Scientist: A tyrosine on one of the target's helices stands out at this site, with a phenylalanine and a lysine nearby. The target is a YafQ family type II toxin from Cupriavidus: MRMIEPTSQFRRDYKRELKGPYRLALQGQENELSAIIELLACDEALPARCRDHGLGGALRDCRDCHVRPDLLLIYRKPDAGTLQLIRLGSHSELGF

The binder is a nanobody, numbered sequentially along its chain, starting as: QVQLVESGGGLVRTGGSLRLSCAASGSISSLNITKWYRQAPGLQREWIATIDFRGSTEYASSVEGRFTGSRENEETVYLYLNNLEPEDTAVYYCEVTDLLLRETYWGQGTQVTVSS

Backbone model:
């Protein structure tokens, strides 16, 4: 299993989203974020509904997956042992 | 803020059993790791068990085979203490690390006393 490394920006994003419209989806029984991160850390396939895909431009080393239709996790795997969490937020919040 | 409460300690005779619990309150990520420590009077705090977010466990050799950790859910972990000996007398602490926030919390401890 990869080491999970949240960036400082991810931690700020996460704290914001815990107070936002998806807060119940980030904790308790409906917590999809933790399930997705576990799959990524174990190099397991994400469900098709996550629409996992690579990004371009300045983020070409990163991938985007959908925790919910308008809640995105931006992540990267910079080496064989690391899962880096970059951003968490809506399309609008992240500038998409 | 997250607060941790250990419970389940008490007085028990040699050979007895107890179940300790470590319960987190507040907003804690399900991606967390719980460690159990104990501290006897006049001694340094000793690591005894680790329970990760998947429920996988690791034990110190001094307790392996007698103590069993299990995860009930994201917020609650148990430590089952079996075949207790007077040398197990200590204050038992849990430490929880939230992997998404990179934050670590400690409980106040629960006393376990094993009489001969």
């Amino acid at each position: 299993m990869r080491m999970i490394e949240p960036t400082s920006q991810f931690r700020r994003d996460y704290k914001r989203e815990l107070k936002g419209p998806y807060r119940l989806a980030l904790q308790g029984q409906e917590n999809e974020l933790s399930a997705i991160i576990e799959l990524l850390a174990c190099d397991e396939a994400l469900p098709a509904r996550c629409r996992d895909h690579g990004l371009g431009g300045a983020l070409r080393d990163c991938r985007d997956c959908h925790v919910r239709p308008d809640l995105l996790l931006i992540y990267r795997k910079p080496d064989a042992g690391t899962l880096q969490l970059i951003r968490l937020g809506s399309h609008s919040e992240l500038g998409f | 803020q997250v607060q941790l409460v250990e419970s389940g300690g008490g007085l028990v005779r040699t050979g007895g059993s107890l179940r300790l619990s470590c319960a987190a309150s507040g907003s804690i990520s399900s991606l967390n790791i719980t460690k159990w420590y104990r501290q006897a009077p006049g001694l340094q705090r000793e690591w005894i068990a680790t329970i990760d977010f998947r429920g996988s466990t690791e034990y110190a050799s001094s307790v392996e085979g007698r103590f069993t950790g299990s995860r009930e859910n994201e917020e609650t972990v148990y430590l089952y203490l079996n075949n207790l000996e007077p040398e197990d007398t200590a204050v038992y602490y849990c430490e929880v690390t939230d992997l998404l926030l990179r934050e670590t919390y400690w409980g106040q401890g629960t006393q376990v006393t094993v009489s001969s």

Colleague: Every structure and effect on binding here is computed, and none is measured.

Scientist: The binder's R102, in CDR3, rests against target P6. Quick sanity check on R102S: gain, loss, or wash?

Colleague: A predicted gain, so it enters the parent sequence. Serine only grazes target P6 and R11. Removing a positive charge near R11 may relieve repulsion.

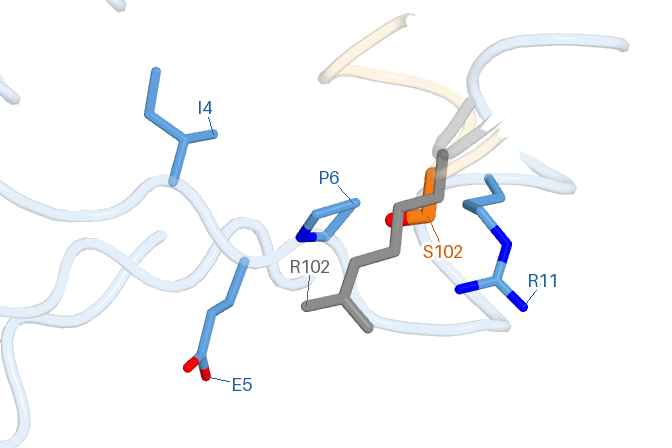
R102S near target P6 and R11, with the old side chain gray, the new one orange and target residues blue. Dashes in these pictures mark polar contacts in a single prediction; the description keeps to bonds found in a majority of the models.

Scientist: Binder F53, in CDR2, packs against target M1 and E38, while L99, in CDR3, brushes I4 and P6. Choose one label for F53N+L99A: beneficial, detrimental, or neutral.

Colleague: Strongly detrimental, by prediction. N53 hydrogen-bonds to target E38 but loses M1, A99 just reaches P6, and binder L31 picks up E38. Those gains probably cannot replace the hydrophobic surface both changes remove.

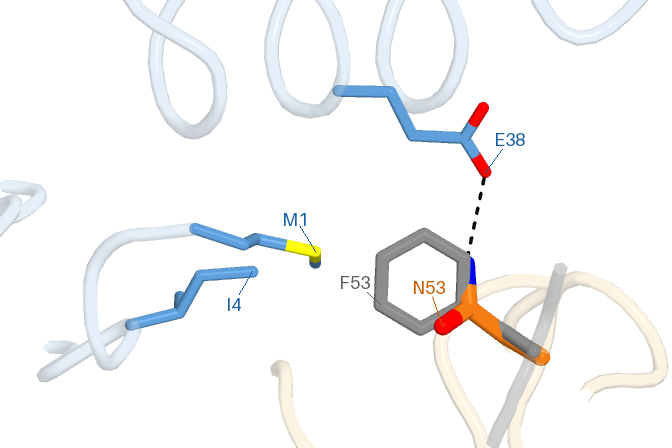
F53N with target M1, I4 and E38.

Scientist: Help me understand how L100R affects recognition. That CDR3 leucine sits against target F10 and Y14.

Colleague: Predicted recognition suffers badly, and the model cannot place the binder reliably. Burying a charge in this hydrophobic spot is probably costly.

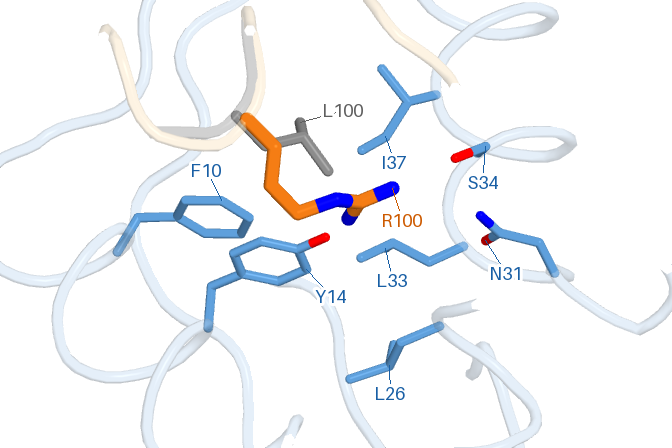
L100R laid onto the earlier design's pose, near target F10, Y14 and I37.

Scientist: In CDR3, S102 grazes target P6 and R11, and T104 has no steady contact. Does S102L+T104K render the binder less effective?

Colleague: No, it is predicted to be about equally effective, and the parent sequence stays. L102 packs against both target residues without evident benefit, while K104 makes no lasting contact.

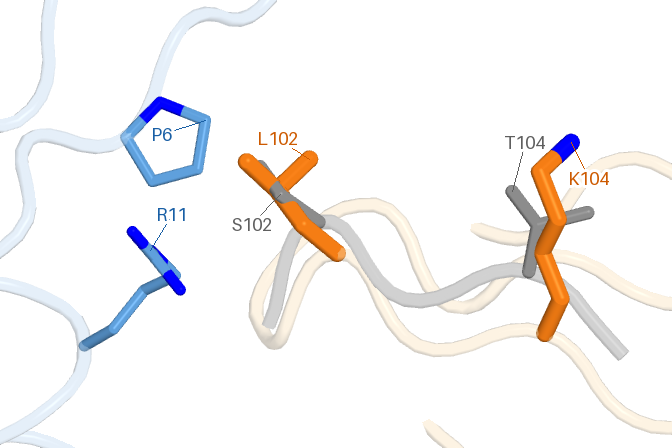
S102L+T104K with target P6 and R11.

Scientist: Binder S30, in CDR1, hydrogen-bonds to target N31 and S34. F53 covers target M1 and E38, and L100 meets F10 and Y14. Is S30N+F53L+L100Y a weaker or stronger partner?

Colleague: Much weaker, the model suggests, with no dependable pose. Tyrosine may be too bulky at 100, but the changes cannot be separated.

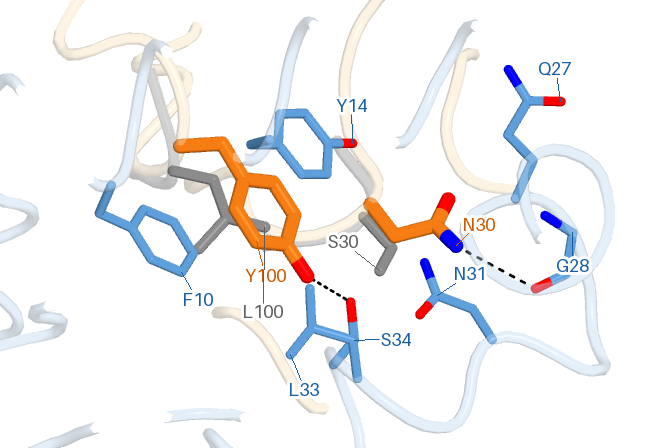
L100Y and S30N with target F10, Y14, N31 and S34.

Scientist: Binder L31, in CDR1, lies against target S34 and I37, and L100 against F10 and Y14. L31I+L100F: gain, loss, or wash?

Colleague: A large predicted loss, leaving the binder's position uncertain. Both replacements are hydrophobic, so shape probably matters: isoleucine branches closer to the backbone, and phenylalanine is larger and flat. Either could be responsible.

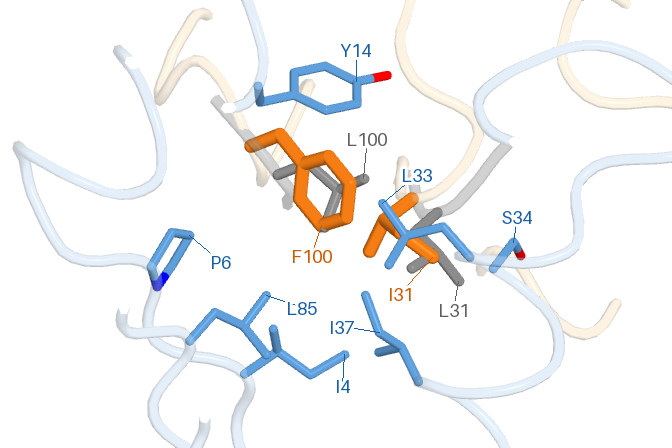
L100F and L31I with target Y14, S34 and I37.

Scientist: S30A+L31F replaces the serine bonded to target N31 and S34 and the leucine touching S34 and I37. Which label fits?

Colleague: Detrimental in the prediction. A30 only skims S34. F31 keeps the leucine's partners and adds target I4 and E38, but binder F53 loses E38. The new ring may crowd its neighbour, though the lost hydrogen bonds could also matter.

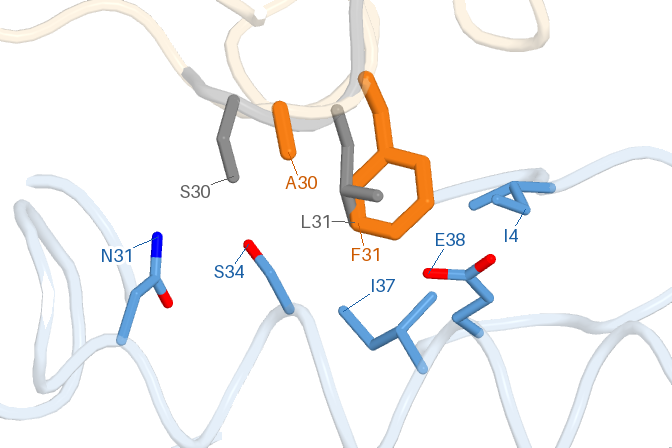
L31F and S30A with target I4, S34, I37 and E38.

Scientist: What does S102L alone do to recognition, given the serine's light touch on target P6 and R11?

Colleague: Predicted recognition looks essentially the same. Leucine packs against both, and binder R54 reaches target C42. Since serine and leucine fare alike, arginine's charge looks a likelier drawback than bulk at 102.

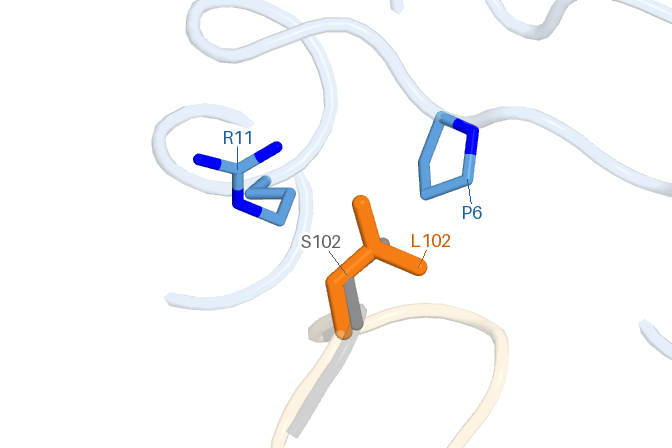
S102L beside target P6 and R11.

Scientist: Binder R54, in CDR2, leans on target E38, and S30 bonds to N31 and S34. Does S30D+R54Y make the binder less effective?

Colleague: Yes, far less by prediction, and no trustworthy pose emerges. Removing a positive charge and adding a negative one may both be unfavourable around acidic E38.

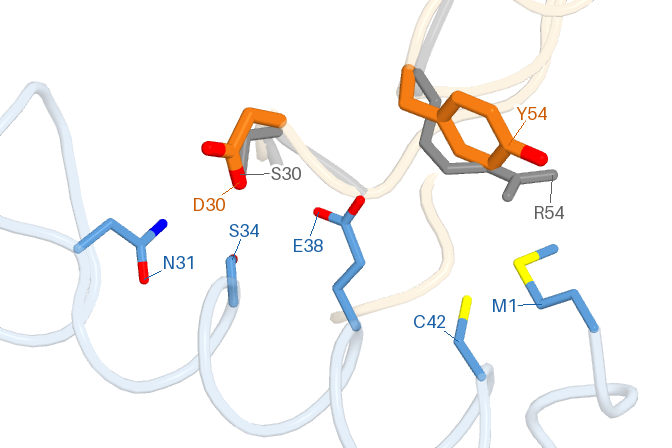
R54Y and S30D laid onto the earlier design's pose, near target N31, S34 and E38.

Scientist: F53 contacts target M1 and E38, L99 brushes I4 and P6, and S102 brushes P6 and R11. Is F53L+L99F+S102D weaker or stronger?

Colleague: Much weaker, it appears from the model, which settles on no reliable arrangement. Losing the ring at 53 or forcing one in at 99 might spoil the fit, and aspartate's role is unknown.

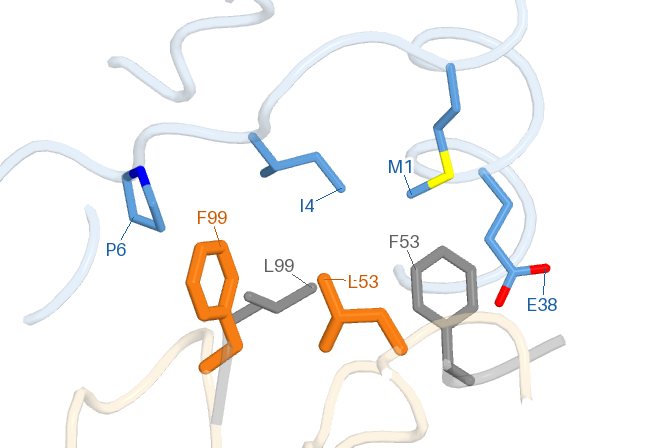
L99F and F53L with target M1, I4, P6 and E38.

Scientist: Along CDR3, L99 skims target I4 and P6, L100 meets F10 and Y14, and L101 rests on Y14 and K15. Quick check on L99F+L100Y+L101I?

Colleague: A heavy predicted loss, with no credible placement. Reshaping consecutive leucines probably disrupts the loop's fit around target Y14, though no single change can be blamed.

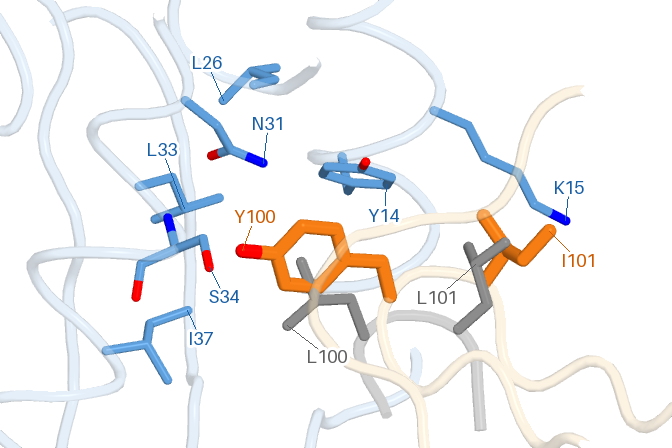
L100Y and L101I with target Y14, K15 and I37.

Scientist: How would you label R54H+L100Y+L101D? The arginine touches target E38, and the leucines share Y14, with L100 also on F10 and L101 on K15.

Colleague: Highly detrimental, as computed, and the pose is unresolved. Aspartate could in principle pair with K15, but it sacrifices hydrophobic cover for Y14. Every design so far that replaces L100 fares badly, although only L100R isolates that position.

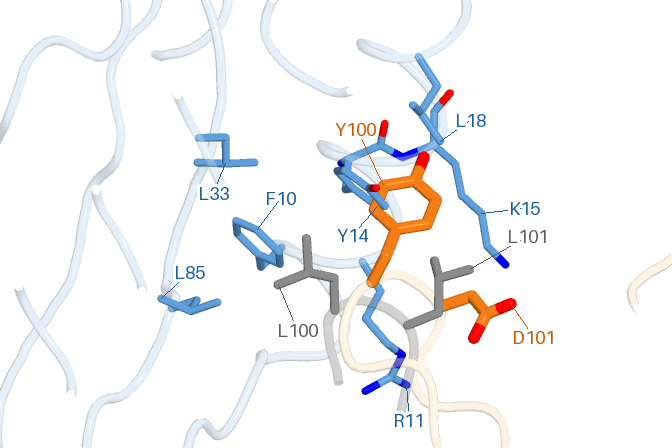
L100Y and L101D laid onto the earlier design's pose, near target F10, Y14 and K15.

Scientist: I wonder how F53Y affects recognition, with the phenylalanine lying on target M1 and E38.

Colleague: Predicted recognition hardly changes, so F53 stays. Tyrosine keeps those contacts and adds target I4. The shared ring probably does the work, with the hydroxyl merely tolerated.

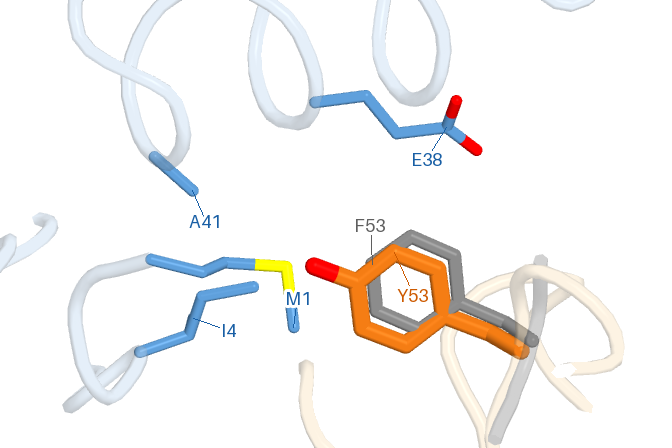
F53Y with target M1, I4, E38 and A41.

Scientist: Does S30T, replacing the serine bonded to target N31 and S34, leave the binder less effective?

Colleague: No, about equally effective in the model, and it isn't kept. Threonine bonds only to S34, suggesting that the N31 bond is dispensable.

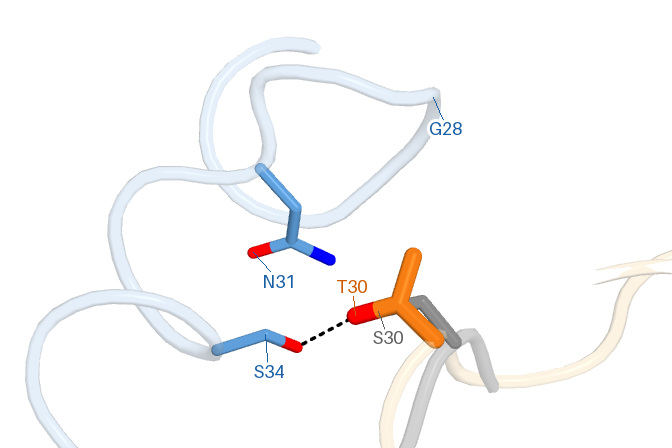
S30T with target G28, N31 and S34.

Scientist: Binder S29, in CDR1, grazes target Y14, L99 grazes I4 and P6, and T104 has no steady partner. Is S29G+L99I+T104S weaker or stronger?

Colleague: Stronger, by prediction, and all three changes join the parent sequence. I99 packs properly against target I4, while G29 and S104 make no persistent contact. That snugger hydrophobic fit is a plausible reason, but the others could affect loop shape.

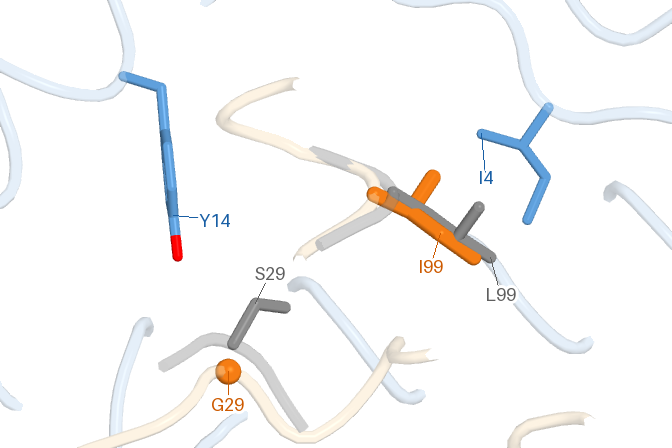
L99I and S29G with target I4 and Y14.

Scientist: Binder L101 lies on target Y14 and K15. L101I: gain, loss, or wash?

Colleague: A predicted loss, so leucine stays. Isoleucine touches the same residues, so the contacts don't explain it. Its branching may suit the loop less well.

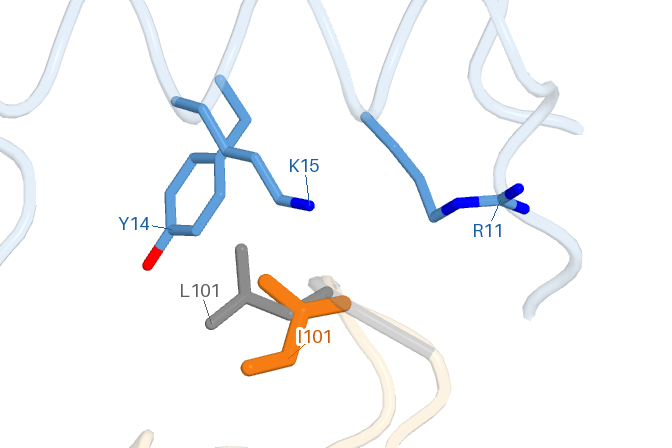
L101I with target R11, Y14 and K15.

Scientist: S30 bonds to target N31 and S34, while T97, in CDR3, has no steady contact. Beneficial, detrimental, or neutral for S30A+T97H?

Colleague: Beneficial, as predicted, and both are carried forward. A30 just brushes N31 and S34, and H97 has no stable target contact, so the contacts offer no explanation and neither change earns sole credit. The serine's hydrogen bonds seem unnecessary here, which casts more suspicion on L31F in the earlier pair.

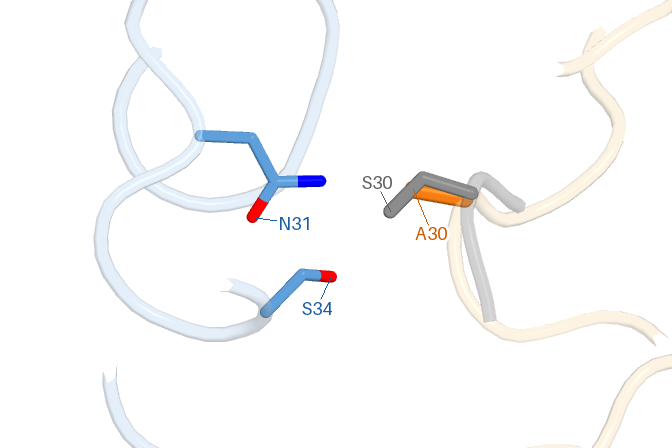
S30A with target N31 and S34.

Scientist: Which design is best overall?

Colleague: That one, carrying S29G+S30A+T97H+L99I+R102S+T104S. It is predicted to bind far better than the start, with a confidently modelled interface: QVQLVESGGGLVRTGGSLRLSCAASGSIGALNITKWYRQAPGLQREWIATIDFRGSTEYASSVEGRFTGSRENEETVYLYLNNLEPEDTAVYYCEVHDILLSESYWGQGTQVTVSS

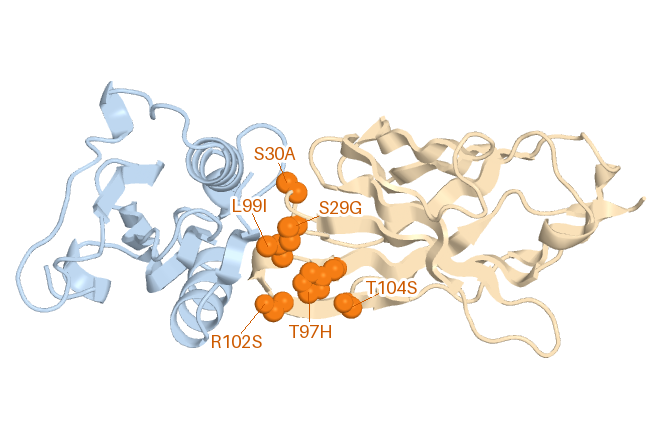
The whole final complex, with the target pale blue, the binder pale orange and side chains that differ from the start as orange spheres.

Scientist: So what does this target want from a binder?

Colleague: The predictions favor closely fitted hydrophobic side chains. Binder L100 sits against target F10, Y14 and I37, L101 against Y14 and K15, and L31 against S34 and I37. Isoleucine at 99 covers target I4, and an aromatic ring at 53, phenylalanine or tyrosine, covers M1, I4 and E38.

Complementary charges accompany that packing in the final model, where binder R54 forms a salt bridge with target E38, and binder E103 with K15, though neither is tested alone. The predictions also favor an uncharged residue at 102, beside target R11, and accept a small one at 30.

They argue against arginine at 100 or 102 and isoleucine at 101. With less certainty, because those changes come in combinations, they discourage rings at 31, 99 or 100 and giving up the ring at 53.